The surface that the binder covered was a stretch of β-strands and their neighbouring loops, with aromatic, aliphatic and charged side chains on show. It belonged to the target, phosphoribosylglycinamide formyltransferase from Actinomycetota.

Target sequence: MSNMDRLERIAAELPEAERVDIEQWGDHPTFRVRGKNFVFCDGEAQHLSLKLTREEAAAVVATDPDAEAAGYGLGRHGWIAVTLAPDADAERWQQVTEWVRTSYALVAPKKLARVVLEEDGTL

The binder was a 63-residue miniprotein with three helices, starting from this sequence: SEEEVREVREAIESLENGGDIITLLTAIYFVQNDDFPGDYSPEDKEEVRRLIMEALERWRASQ

The predicted pose of the binder on its target:
Amino acid sequence: MSNMDRLERIAAELPEAERVDIEQWGDHPTFRVRGKNFVFCDGEAQHLSLKLTREEAAAVVATDPDAEAAGYGLGRHGWIAVTLAPDADAERWQQVTEWVRTSYALVAPKKLARVVLEEDGTL
Amino acid sequence: SEEEVREVREAIESLENGGDIITLLTAIYFVQNDDFPGDYSPEDKEEVRRLIMEALERWRASQ
């Protein structure tokens, strides 16, 4: 199963999430909810950009060698850039799933975000 | 803020051509949709917009 197949499966569980390809960007898909992007990636999904809370982003960057604060001023606002090997294991993909779901919840309208947060048991 | 603009400028100055393209596209998305995060004055938003679009032009030229 490719990285993109796995990413698309994650997004398929998120209400009203859709993949949007911007023609002039080539093979660099986006994932959106109600017109707001929550994941940016390359066509092979080996490099992702997604949003966490500022606190979570700082913790991830401090502890994960394949994550860094997003450039262009976005890192201040919780965006991180993550590298995913094509052979990433199930534990890595569980972590990525949690990050994608968090990004969705931070971006989506409250009603949609609540569905995801309650599914995850986020206290 | 001036700090945020400075960080953008520094990131662009240190950017490898083609290196962090996903982050660049993310930034371009926010500029194009007038949805760039942060507490920017109108002047700072315009400067950030200009800097990021210049970075896109450099990236395209390196491909």

Every structure and outcome here came from prediction, and none was measured. Each trial mutated the running best and was compared with it.

## Trial 1: D20E and T23S

Together, D20E and T23S in helix 2 were predicted to boost binding, and the variant became the running best. The starting design could not be placed reliably on the target. Now binder Glu20 lay against target Tyr72 and hydrogen-bonded to it, while Ser23 nestled against target Ala70 and Tyr72 and hydrogen-bonded to the Gly71 backbone. Longer reach at 20 and less bulk at 23 may have suited this loop, but neither mutation was tested alone.

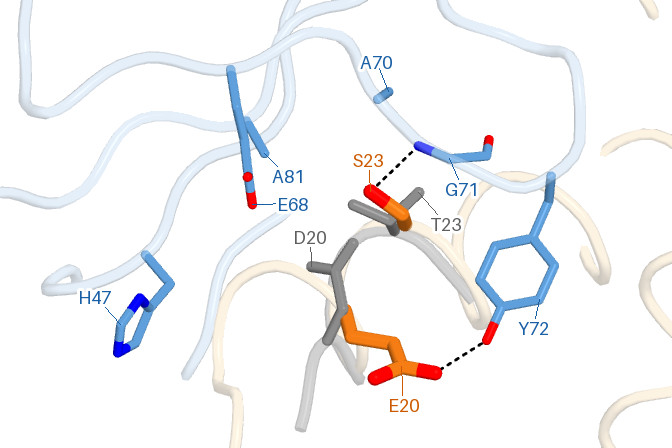
D20E and T23S, with old side chains in gray, new ones in orange, and target residues including Ala70, Gly71 and Tyr72 in blue. The close-ups each come from a single predicted structure, whose polar contacts are dashed; the text counts only contacts that most of the models share.

## Trial 2: R9L

R9L, in helix 1, was predicted to be harmless but no improvement, and was not kept. Binder Arg9 had hydrogen-bonded to the backbone of target Gln24, whereas leucine leaned on target Trp25. A polar contact was apparently traded for a hydrophobic one of similar worth, although contacts elsewhere changed too.

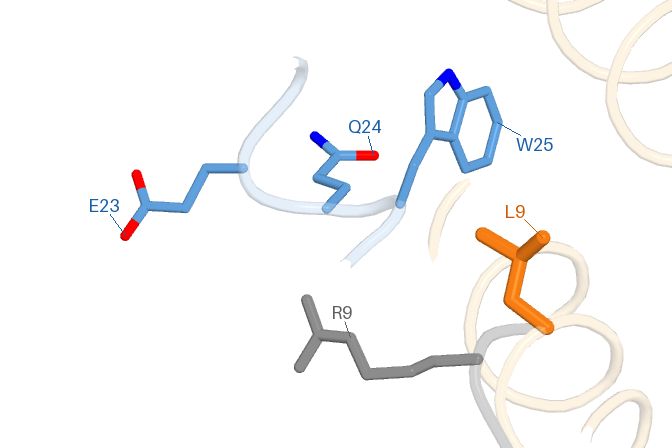
R9L beside target Glu23, Gln24 and Trp25.

## Trial 3: I22F

With I22F in helix 2, computed binding went down sharply. Binder Ile22 had rested on target Phe40, Cys41, Asp42, His47 and Ser49, mostly strand residues, and the variant had no dependable pose. Phenylalanine is also hydrophobic, so the likely trouble was the size and shape of its ring.

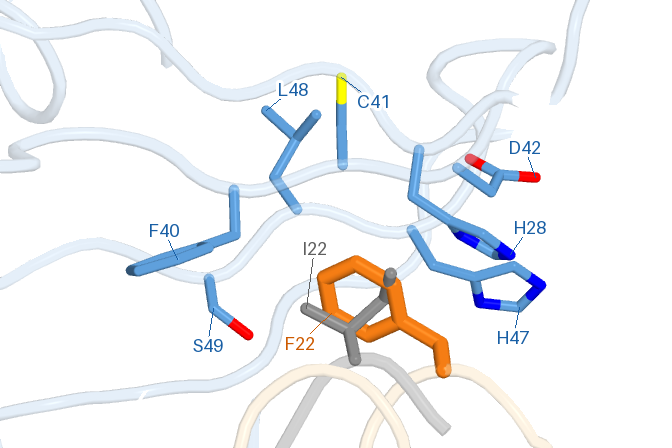
I22F with target Phe40, Cys41, Asp42, His47 and Ser49.

## Trial 4: D44Y and E47H

The helix 3 pair D44Y and E47H was inferior by the score. Binder Asp44 had formed a salt bridge with target Arg76 and a hydrogen bond with His77, while binder Glu47 only grazed that arginine. The variant's placement was uncertain. Removing two negative charges beside a positive one was a plausible cause.

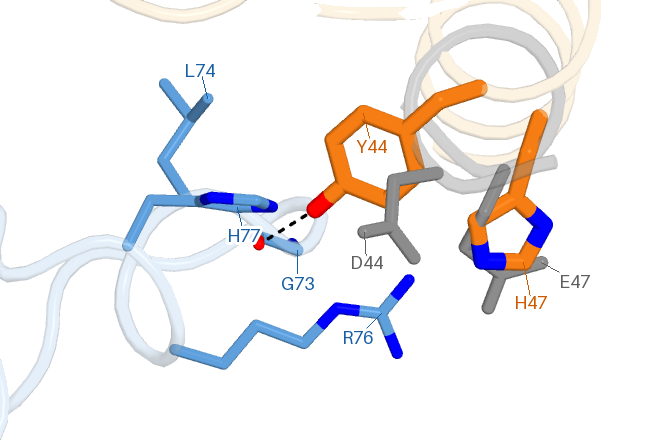
D44Y and E47H near target Arg76 and His77.

## Trial 5: A27L and V48Y

A27L in helix 2, with V48Y in helix 3, was predicted to diminish binding. Binder Ala27 had sat against target Tyr72 and Leu74, and binder Val48 against target Gly73 and Leu74. No trustworthy pose remained. Either larger side chain could have crowded this target loop.

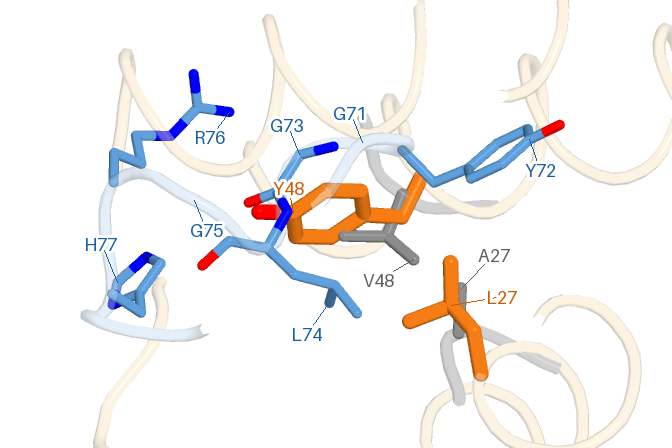
A27L and V48Y, overlaid on the earlier pose, with target Tyr72, Gly73 and Leu74.

## Trial 6: D44V

D44V was predicted to be harmful. Valine can supply neither the salt bridge to target Arg76 nor the side-chain hydrogen bond to His77, and the binder no longer docked convincingly. This single mutation showed that replacing binder Asp44 was costly even with Glu47 intact.

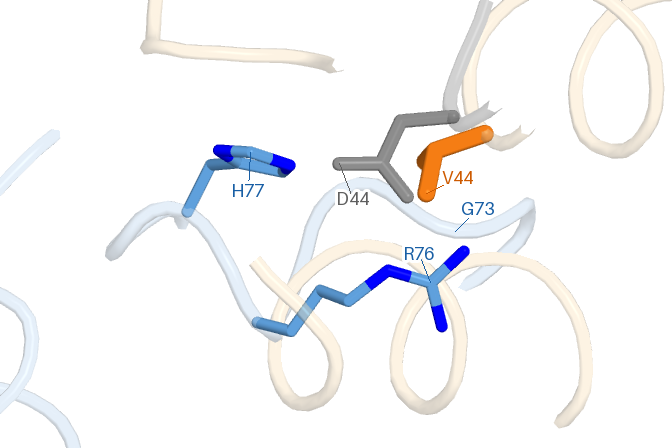
D44V, overlaid on the earlier pose, with target Gly73, Arg76 and His77.

## Trial 7: D44L

D44L sent computed binding down. Leucine reaches farther than valine but likewise offers no polar group to target Arg76 and His77, and the pose was again unresolved. Every replacement of binder Asp44 had removed its carboxylate, suggesting that hydrophobic bulk could not stand in for charge there.

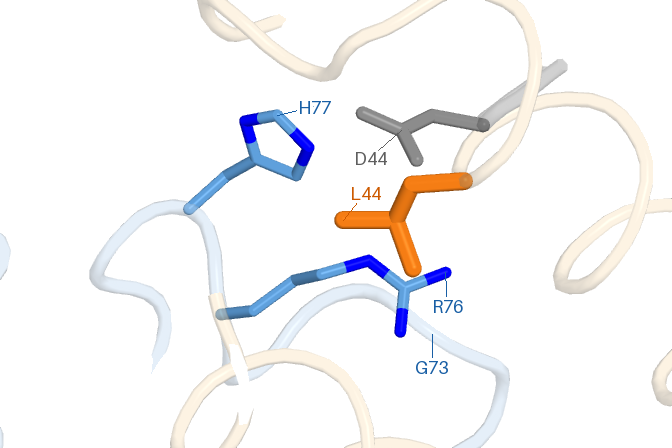
D44L, overlaid on the earlier pose, beside target Gly73, Arg76 and His77.

## Trial 8: L25P and F30Y

Combining L25P and F30Y in helix 2 gave a design inferior by the score. Binder Leu25 had touched target Trp25 and His28, and binder Phe30 had met target Phe40, Leu74 and Trp79. The variant lacked a reliable placement. Proline tends to break helices, and tyrosine brings a hydroxyl to a hydrophobic patch, so either could have been responsible.

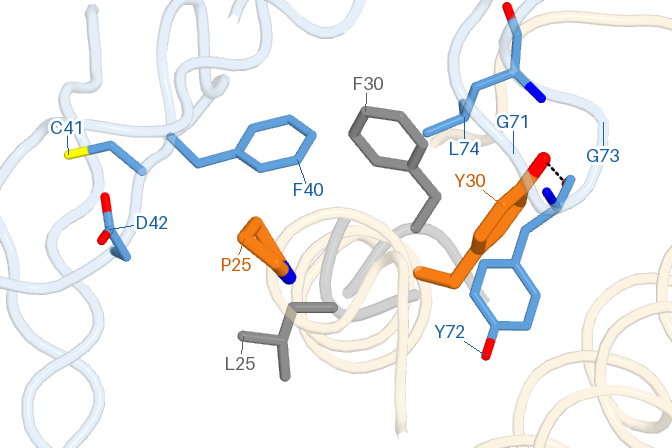
L25P and F30Y with target residues including Phe40, Tyr72 and Leu74.

## Trial 9: D39T

The loop mutation D39T was predicted to diminish binding. Binder Asp39 had only brushed target Arg54 and His77, yet the pose became doubtful without it. Such light contacts did not explain the result, though the negative charge may have mattered near target Lys51 and Arg54.

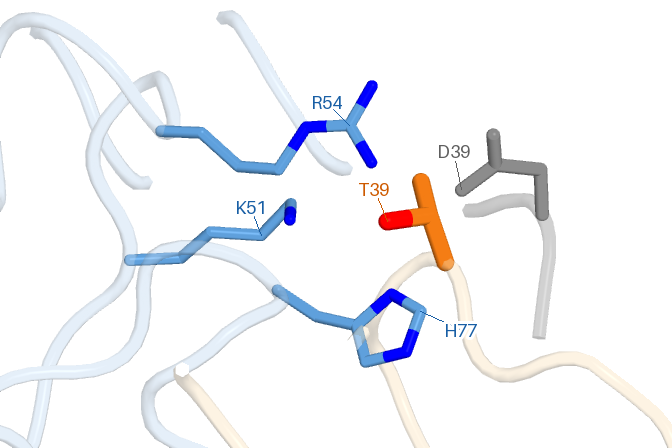
D39T, overlaid on the earlier pose, with target Lys51, Arg54 and His77.

## Trial 10: G19R and V48L

G19R in helix 2 and V48L in helix 3 left computed binding about level, and neither was carried forward. Binder Gly19 had scarcely reached the target, whereas arginine made a salt bridge with target Glu68 and hydrogen bonds to Thr83 and the Asp66 backbone. Binder Leu48 kept valine's contact with target Leu74 but not with Gly73. The cost of immobilizing and desolvating arginine may have offset its new contacts, or the mutations may have cancelled.

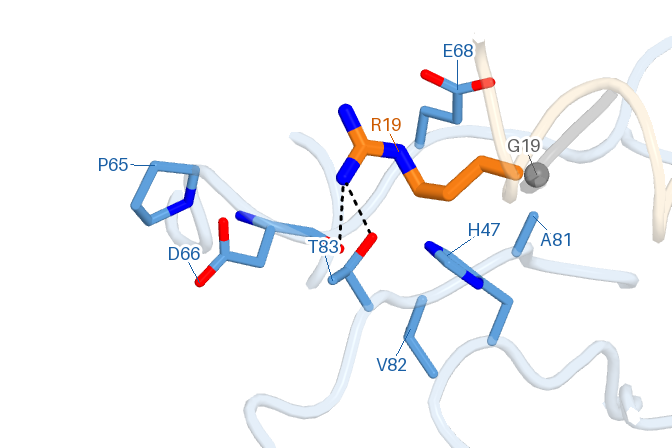
G19R with target Asp66, Glu68, Ala81, Val82 and Thr83.

## Trial 11: I22R

I22R was predicted to be harmful. Binder Ile22 had fitted against the strands around target Phe40 and Cys41, and with arginine no clear pose emerged. As with phenylalanine, the replacement was probably too large, and this one also brought a charge that would be costly to bury.

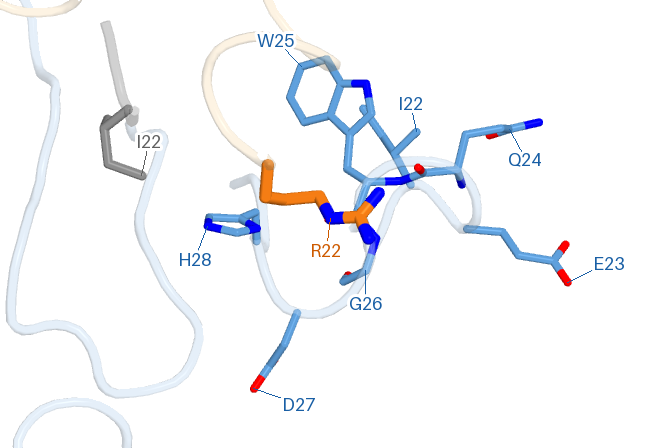
I22R, overlaid on the earlier pose, with target residues including Gln24, Trp25 and His28.

## Trial 12: S23L and L25S

With S23L and L25S in helix 2, computed binding went down. Leucine could not reproduce binder Ser23's hydrogen bond to the target Gly71 backbone, while serine offered less surface than binder Leu25 to target Trp25 and His28. The pose was uncertain, and the two effects could not be separated.

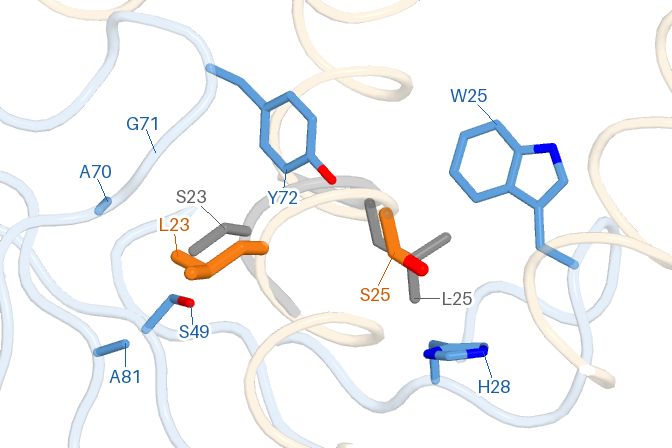
S23L and L25S with target Trp25, His28, Ala70, Gly71 and Tyr72.

## Trial 13: A27L and A55K

A27L, paired with A55K in helix 3, was far inferior by the score. Both binder alanines had lain against target Tyr72, with Ala27 also meeting target Leu74, and the variant found no convincing placement. Both trials containing A27L had lost ground, hinting at tight space there, but neither isolated it.

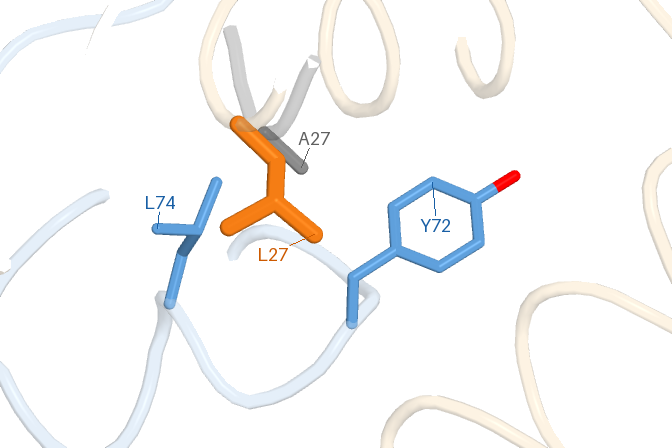
A27L beside target Tyr72 and Leu74.

## Trial 14: T26L

T26L, in helix 2, was predicted to be harmless, with no gain to displace the running best. Binder Thr26 had contacted target Phe40, Leu74 and Trp79, and leucine retained the latter two. Target Phe40 also lost binder Tyr29 and Phe30 as partners but gained Leu25. The hydrophobic patch seemed to accommodate leucine by rearranging its contacts.

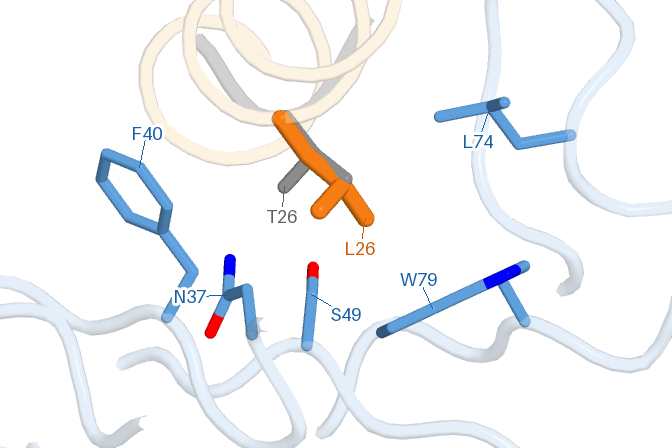
T26L with target Phe40, Ser49, Leu74 and Trp79.

## Trial 15: S23F

S23F was predicted to diminish binding greatly. Binder Ser23 had tucked against target Ala70 and Tyr72 while bonding to the Gly71 backbone, and phenylalanine left no credible pose. Serine had been on the favoured side of comparisons with threonine, leucine and now phenylalanine, suggesting a cramped site, though only this trial changed the position alone.

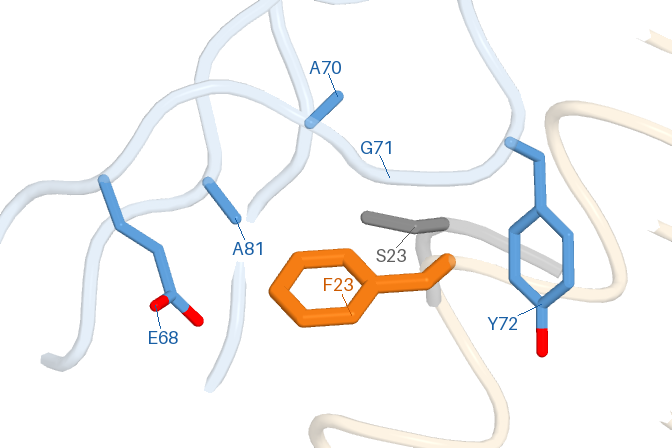
S23F near target Ala70, Gly71 and Tyr72.

## Trial 16: Y40F

Y40F, in the loop before helix 3, was predicted to boost binding greatly and joined the running best. Binder Tyr40 had rested on target Leu74 and His77; phenylalanine kept both and added Trp79. Shedding the hydroxyl probably let the ring settle into this hydrophobic patch. Elsewhere, binder Asp39 gained a salt bridge with target Lys51, binder Gln32 a hydrogen bond to target Gln24, and binder Ile22 a contact with target Leu48. The Lys51 and Leu48 contacts had also appeared in trials 2 and 10 without net benefit, so they were unlikely to be the whole explanation.

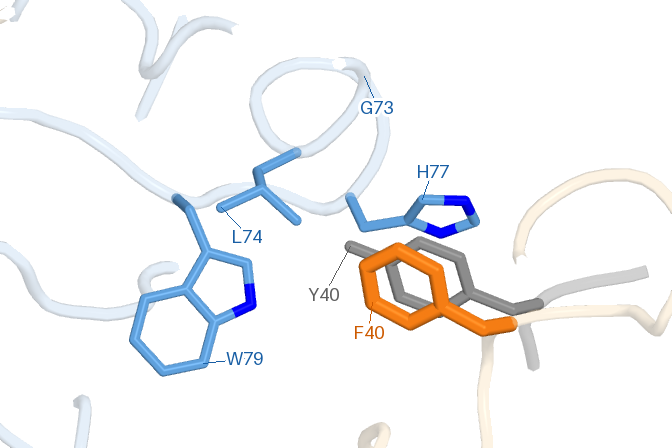
Y40F with target Gly73, Leu74, His77 and Trp79.

## Trial 17: N17Q

After the loop mutation N17Q, computed binding went down steeply. Binder Asn17 had only skimmed target Glu68, and glutamine made no lasting contact, so the local change explained little. The harm may have been indirect: binder Glu20 came near the like-charged target Glu68, binder Val5 and Val8 lost target Trp25, and binder Ile22 exchanged target Leu48 for Asp42.

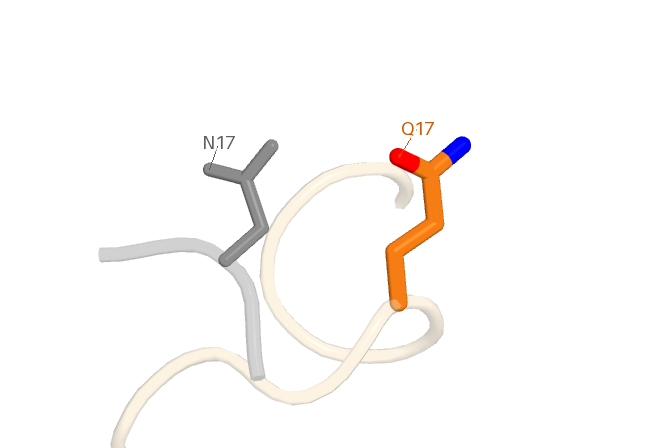
N17Q, with the old binder overlaid on the new pose and no target residue near enough to draw.

## Trial 18: I22M and I52M

I22M in helix 2 and I52M in helix 3 were together predicted to be very harmful. Binder Met22 kept isoleucine's partners, and Met52 turned a glancing touch on target Tyr72 into a fuller contact. However, the whole binder shifted: its Val5 and Val8 left target Trp25, while its Ala11 and Ile12 met target Tyr72. That displacement probably outweighed the local fit, although neither mutation could be singled out.

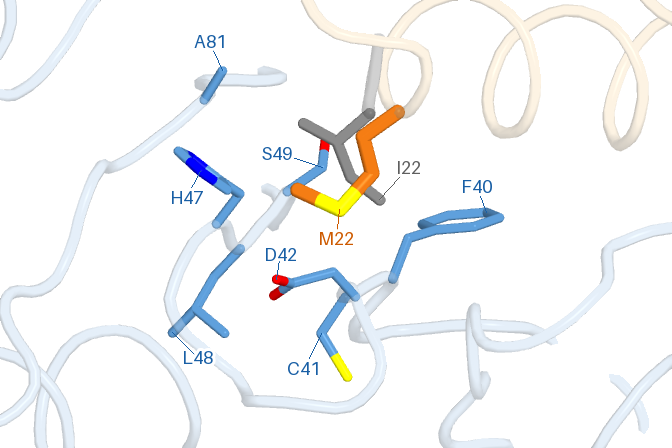
I22M with target Phe40, Cys41, His47, Leu48 and Ser49.

## Trial 19: I21K

I21K, in helix 2, was superior by the score and was kept. Neither isoleucine nor lysine made a persistent target contact. Nearby, binder Leu25 gained target Phe40 and lost Trp25, and binder Tyr29 lost target Arg32. These changes did not clearly explain the gain; lysine may simply have suited a position open to solvent.

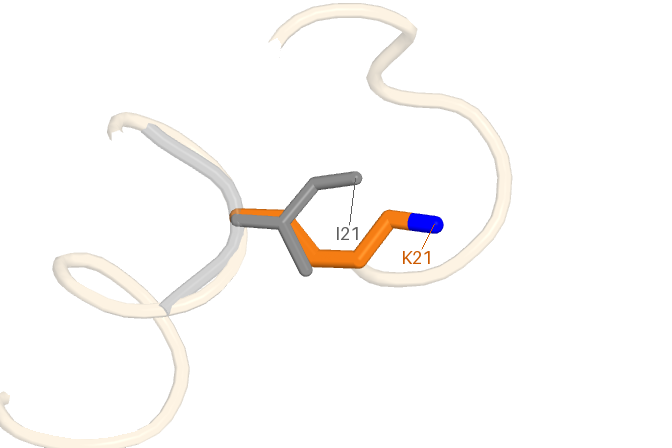
I21K, with no target residue close enough to be shown.

## The resulting design

The overall best carried D20E, T23S, Y40F and I21K. It was far superior to the start by the score, and its interface was predicted with confidence.

Final sequence: SEEEVREVREAIESLENGGEKISLLTAIYFVQNDDFPGDFSPEDKEEVRRLIMEALERWRASQ

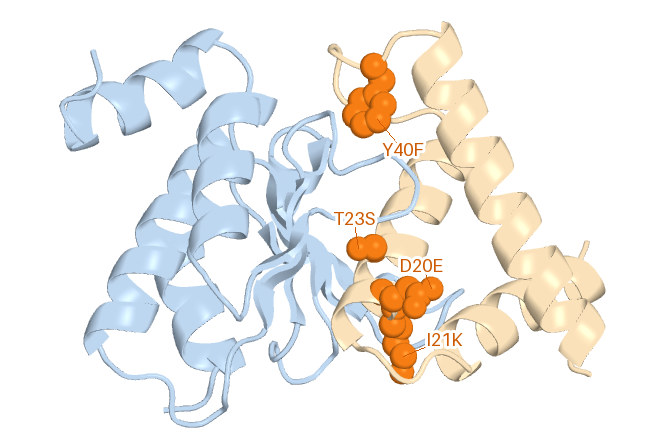
The whole final complex, with the target in pale blue, the binder in pale orange, and side chains that differ from the start as orange spheres.

The predictions favoured a binder whose helix 2 lay across the target's strands and the loop bearing Tyr72. Binder position 22 did best with compact, branched, hydrophobic isoleucine, and position 23 with a small serine able to bond to the target backbone. Binder Glu20, Ala27 and Ala55 met target Tyr72, although none was tested alone. Binder Thr26, Phe30 and Phe40 covered target Leu74 and Trp79, with leucine tolerated at 26 and a ring without a hydroxyl strongly preferred at 40. Helix 1 covered target Trp25 through Val5, Val8, Arg9 and Ile12.

Around this core, the predictions favoured aspartates at binder positions 44 and 39, facing target Arg76 and Lys51, and lysine over isoleucine at the noncontacting position 21. They argued against bulky side chains at binder positions 22 and 23, against removing those acids, against lengthening Asn17 to glutamine, and against changes that drew helix 1 away from target Trp25.